# Substitutions in a minibinder against an Ancylobacter DUF2630 protein

The target was a DUF2630 domain-containing protein from Ancylobacter, possibly just one domain of it. Its site ran along helices, where leucine-rich surface was interspersed with polar and charged side chains.

Target sequence: MPKDRTMTDNPNLTDLLSELEAALEDHSYALHTARRPSLTLEDRLAIVRASRETWQRLVVARRALDEAVGVVC

Starting minibinder, 75 residues: DALRRAIDNAMEVGRISLQMLILYGQVAILAARGEGASPRTREIRRQIDEKVRLLSRAMRNYRRNKAAFLAALNQ

Co-folded model of the target and the binder:
Amino acid sequence: MPKDRTMTDNPNLTDLLSELEAALEDHSYALHTARRPSLTLEDRLAIVRASRETWQRLVVARRALDEAVGVVC
Amino acid sequence: DALRRAIDNAMEVGRISLQMLILYGQVAILAARGEGASPRTREIRRQIDEKVRLLSRAMRNYRRNKAAFLAALNQ
Repeated sequence: MPKDRTMTDNPNLTDLLSELEAALEDHSYALHTARRPSLTLEDRLAIVRASRETWQRLVVARRALDEAVGVVC
Repeated sequence: DALRRAIDNAMEVGRISLQMLILYGQVAILAARGEGASPRTREIRRQIDEKVRLLSRAMRNYRRNKAAFLAALNQ
């Protein structure tokens, strides 16, 4: 267990930032895939739907960082 | 400050990406209607190109601010 100065088992800032970056990579992958000319309309719609989930992941990660910044002294 | 800027850059990247996905969907619909060479499709492709530039800049800024935050964390 790492020696820390926080009150609870909150993830540290670098772990939270890694989650934010992972959400960005998911979003980037979806966009890169959607640019291919060989995709059907159905495939493109599925990618758009999946992108809503990656957007939600990004929002959650941002919220966690905002809370952690309020705790960091 | 660097962390706040990195977070803002990340949200900007996400927002631009969603806008681009919507535009790609519109182009696909127009192409299915036989309108792939229309002025409407050309305008949407121009908007996509503009957003590609904005996305690249936001990603570069994100990486820069992330690095600044990590460097500051070691002080």

The starting binder met the target mainly through its first helix, with support from its second. Each step altered the best design so far, called the parent, and was compared with it. All structures, and all judgments of whether binding rose, fell or held, came from computation rather than measurement.

## A to L at position 28, F to L at position 69

Binder A28, in the first helix, grazed target L41 and R44, while F69, in the second, rested on target L17. Making both leucine was predicted to destabilize the complex, and the parent stayed. The variant could not be placed reliably, so crowding at 28 and lost aromatic surface at 69 were only possible explanations.

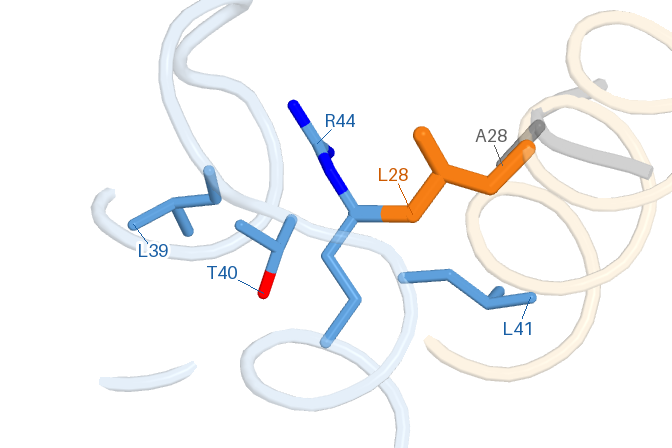
A to L at position 28 near target L39, T40, L41 and R44, with the old side chain gray, the new one orange and target residues blue. Each close-up shows one of several predicted models, with close polar atoms joined by dashes; the discussion ignores those that don't recur across predictions.

## Y to M at position 24

Binder Y24, in the first helix, lay against target L31 and R35 and hydrogen-bonded to the arginine. Methionine was predicted to stabilize the complex, and this design became the parent. M24 gave up the hydrogen bond and settled against target A34 and R35. A flexible nonpolar chain probably fitted there better than a rigid ring.

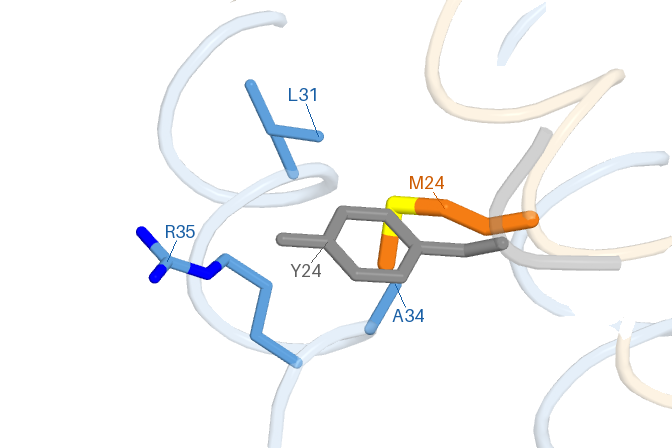
Y to M at position 24, with target L31, A34 and R35.

## L to A at position 3, L to I at position 55

Near the binder's N terminus, L3 contacted target L13; in the second helix, L55 only brushed target L31. Together, the substitutions were predicted to destabilize the complex severely and were dropped. No trustworthy binding mode emerged. Alanine may have removed useful hydrophobic surface, or β-branched isoleucine may have disturbed the second helix.

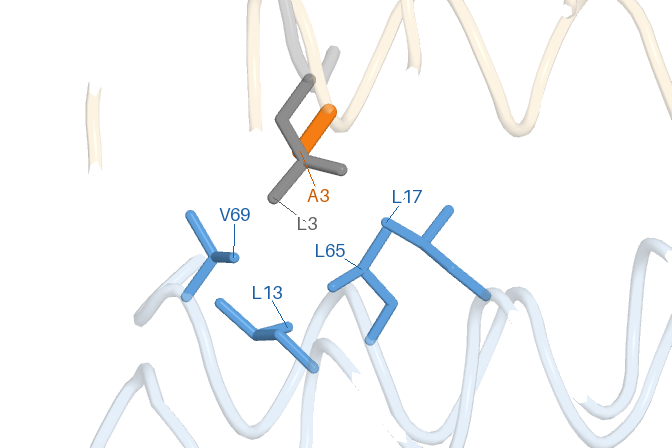
L to A at position 3, with target L13, L17, L65 and V69.

## L to N at position 18, R to L at position 63

Binder L18, midway along the first helix, sat against target S51, whereas R63 in the second had no persistent target contact. This step was predicted to stabilize the complex greatly, and both substitutions were carried forward. N18 hydrogen-bonded to target H27, while L63 stayed out of the interface. Giving the histidine a polar partner was the likelier explanation, though leucine could have helped the binder's own fold.

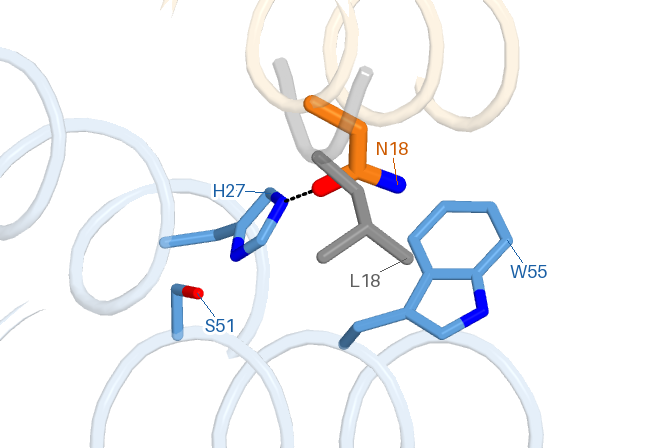
L to N at position 18, with target H27, S51 and W55.

## G to A at position 25, I to E at position 29

Neither G25 nor I29, late in the binder's first helix, touched the target consistently. The pair was predicted to stabilize the complex and passed into the parent. A25 now skimmed target L41, R44 and L45, and E29 leaned on target L41, although binder A10 lost contact with target L24. Alanine may have firmed up the helix while glutamate offered its aliphatic stem, but their contributions were not separated.

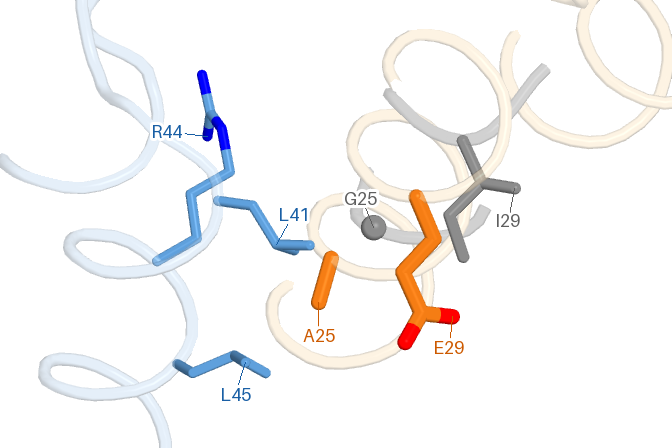
G to A at position 25 and I to E at position 29, with target L41, R44 and L45.

## M to F at position 11, G to Q at position 14

Binder M11 nestled among target W55, L58, V59 and R62, and a turn away the backbone of G14 hydrogen-bonded to target H27. A large destabilization was predicted, so neither substitution was kept. The binder had no dependable placement. Both residues had grown where the helices approached closely, and either could plausibly have forced them apart.

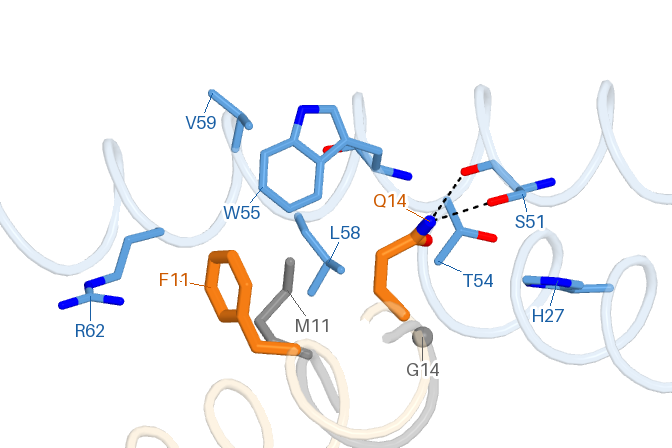
M to F at position 11 and G to Q at position 14, with target H27, S51, T54, W55, L58, V59 and R62.

## S to I at position 17, L to E at position 55

Binder S17 made glancing contact with target H27 and L31, and L55 with that same leucine. These substitutions were predicted to stabilize the complex, giving a new parent. I17 fitted against target H27, S28 and L31, binder L21 gained contact with target A30, and E55 made no lasting target contact. Isoleucine probably filled space that serine had left open, though it was not tested alone.

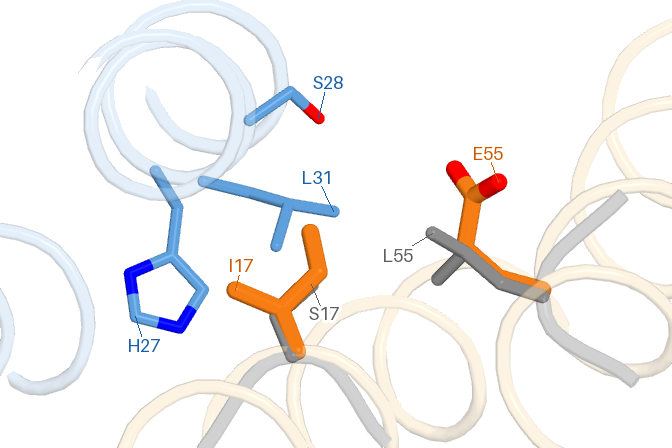
S to I at position 17 and L to E at position 55, with target H27, S28 and L31.

## A to G at position 10, L to A at position 21

In the binder's first helix, A10 met target L20, and L21 covered target A30 and L31. Trimming both was predicted to destabilize the complex sharply, and the parent was retained. The modelled arrangement was too uncertain to read. Both changes removed nonpolar surface, and glycine may also have loosened the helix.

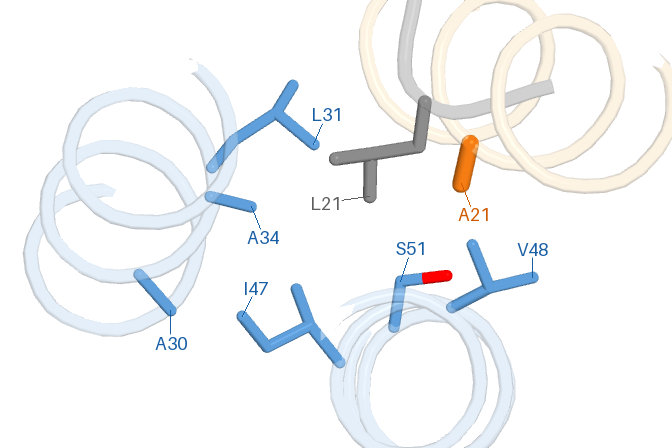
L to A at position 21, with target A30, L31, A34, I47, V48 and S51.

## A to P at position 10, E to R at position 29

Binder A10 adjoined target L20, and E29 lay on target L41. The prediction was a destabilized complex, and the variant was set aside. Yet P10 reached target L20 and L24, R29 kept the leucine contact, binder D8 formed a salt bridge with target R62, and binder L21 reached target I47. These gains did not explain the result; proline, lacking an amide hydrogen, may have strained the helix.

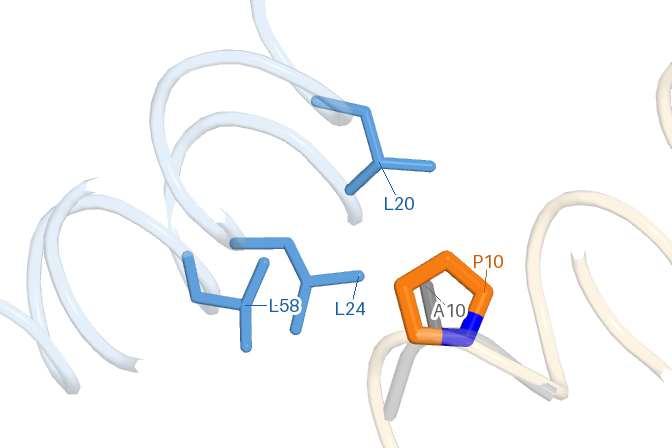
A to P at position 10, with target L20, L24 and L58.

## E to R at position 29, L to I at position 73

Binder E29 again started against target L41, while L73, near the C terminus, grazed target T14. Predicted stability was essentially unchanged, and the parent stood. Both new residues kept their predecessors' contacts. Position 29 apparently accepted either charge on a long side chain, which pointed to proline as the liability in the previous step.

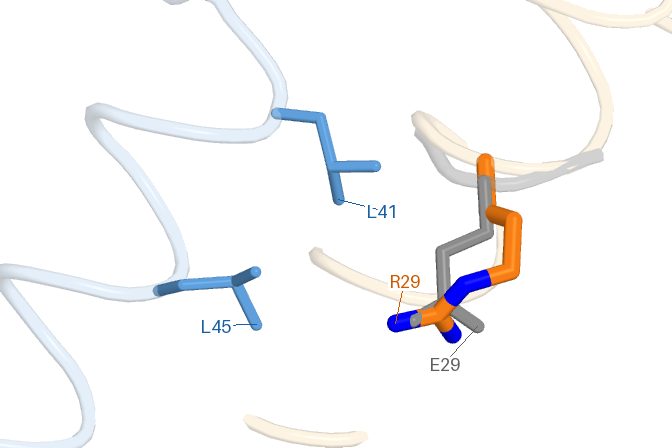
E to R at position 29, with target L41 and L45.

## R to Q at position 4, R to Y at position 15

These first-helix arginines of the binder touched the target lightly, R4 at V71 and R15 at W55. Replacing them was predicted neither to stabilize nor to destabilize the complex appreciably, and they were kept. Q4 skimmed target D66 and V71, Y15 remained marginal to the tryptophan, and binder Y62 gained a hydrogen bond to target E21. Both positions seemed too peripheral to matter much.

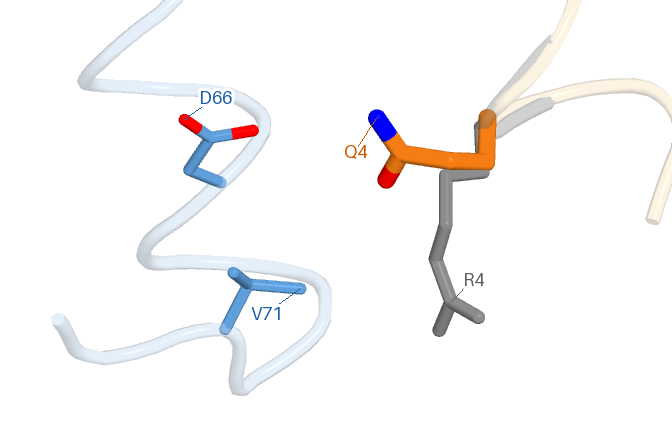
R to Q at position 4, with target D66 and V71.

## G to N at position 14, E to H at position 29

Binder G14 offered its backbone to target H27, and E29 contacted target L41. The complex was predicted to be strongly destabilized, so the parent remained. No credible docking was found. Since both variants with a side chain at 14 had fared this way, lack of room there was a reasonable inference, although each carried another substitution.

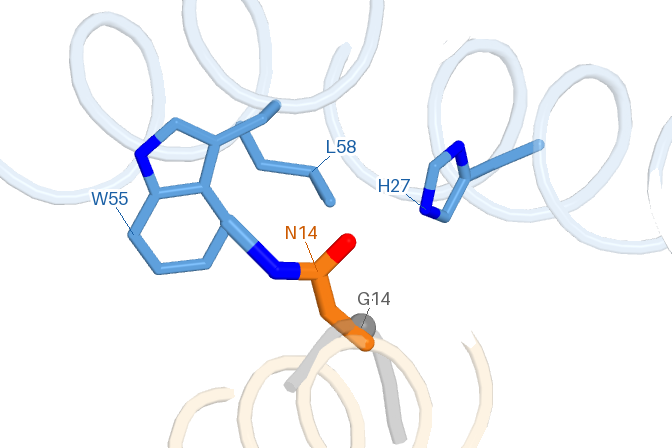
G to N at position 14, with target H27, W55 and L58.

## N to D at position 18, L to V at position 21

Binder N18 hydrogen-bonded to target H27 and lay against W55, while binder L21 contacted target A30 and L31. This pair was predicted to destabilize the complex markedly and was discarded. D18 lost the hydrogen bond, only brushing target H27 and S51, and V21 touched target L31 and V48. New contacts from binder Y62 to target E21 and binder L73 to target N10 did not compensate. Burying a charge, shortening the leucine, or both may have been responsible.

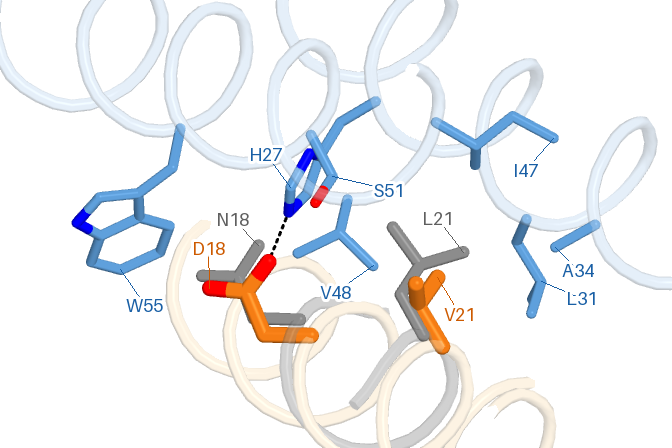
N to D at position 18 and L to V at position 21, with target H27, L31, A34, I47, V48, S51 and W55.

## M to F at position 20

Binder M20, in the first helix, rested on target L31. Phenylalanine left predicted stability about level and was not adopted. F20 spread over target L31, A34 and R35, and binder A10, A28 and V52 gained contacts. However, binder L21 lost target A30 and L31, and binder M24 lost target A34, so the ring seemingly just redistributed the packing.

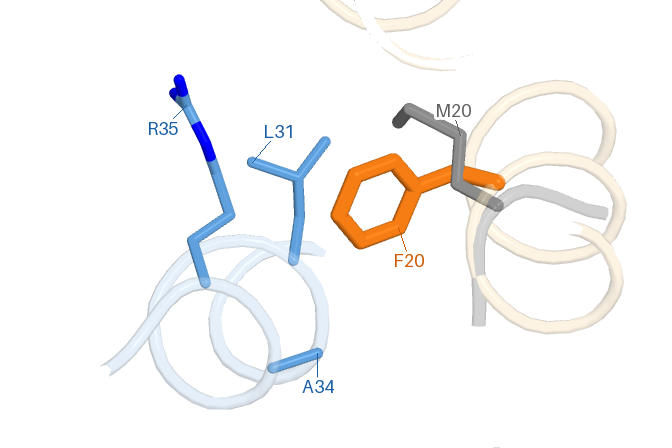
M to F at position 20, with target L31, A34 and R35.

## R to L at position 4, F to Y at position 69

Binder R4 brushed target V71, and F69 lay across target L13 and L17. Little change in stability was predicted, and the parent was kept. L4 lightly met target V69 and V71, while Y69 held only target L17. Keeping an aromatic ring at 69 may have been sufficient.

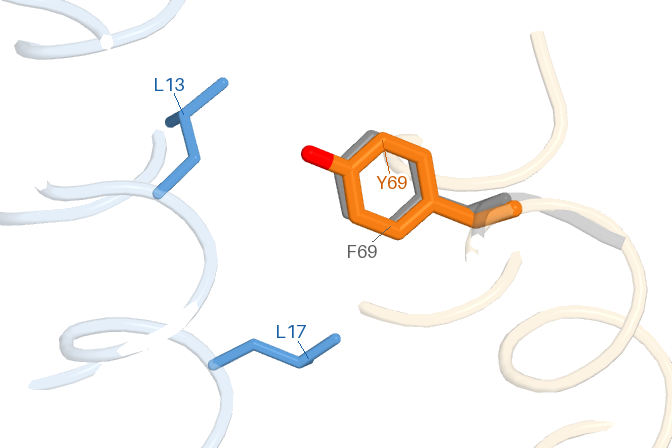
F to Y at position 69, with target L13 and L17.

## L to F at position 21, F to M at position 69

Binder L21 sat on target A30 and L31, and F69 on target L13 and L17. The substitutions were predicted to destabilize the complex heavily and were rejected. F21 kept the leucine's contacts and added target I47, V48 and S51, while M69 retained only target L17. The ring at 21 may have been too bulky, or the ring at 69 may have been missed.

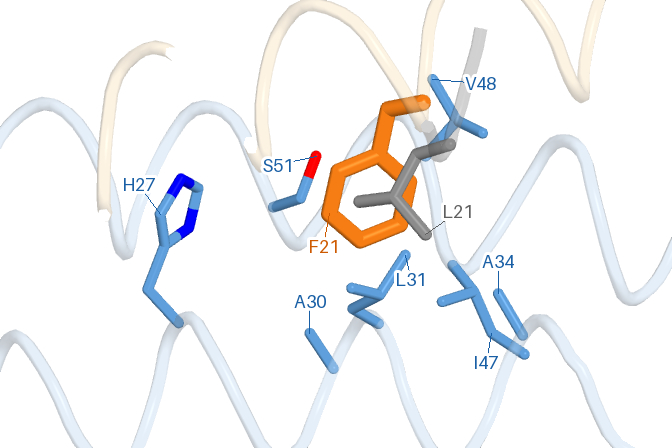
L to F at position 21, with target H27, A30, L31, A34, I47, V48 and S51.

## The final design

The best design was the parent established at the seventh step, carrying I17, N18, M24, A25, E29, E55 and L63. It was predicted to form a far more stable complex than the starting binder, with a confidently modelled interface.

Final sequence: DALRRAIDNAMEVGRIINQMLILMAQVAELAARGEGASPRTREIRRQIDEKVRLESRAMRNYLRNKAAFLAALNQ

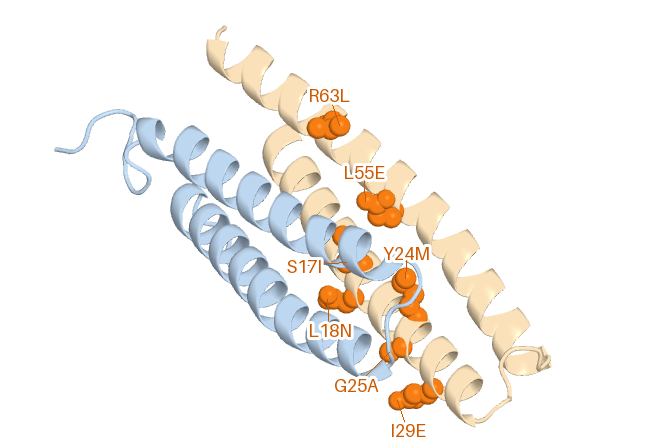
The whole final complex, with the target pale blue, the binder pale orange and side chains that differ from the start as orange spheres.

## What this target wants from a binder

The predictions favored a closely fitted, mostly nonpolar first helix. Binder I7 and M11 covered the target surface around W55, L58, R62 and L65, while binder I17, M20, L21 and M24 gathered around target L31. Between these patches, target H27 was best served by glycine at binder position 14 and a neutral hydrogen-bonding asparagine at 18. From the second helix, M59 and Y62 met target L24, K66 paired with target E21, and an aromatic residue at 69 covered target L17.

Binder positions 4, 15, 20 and 73 tolerated the replacements tried, and 29 accepted glutamate or arginine. The predictions argued against glycine or proline at 10, a side chain at 14, aspartate at 18, anything smaller or larger than leucine at 21, and losing the ring at 69, though all these warnings came from paired substitutions. Extra contacts alone did not ensure better predicted binding.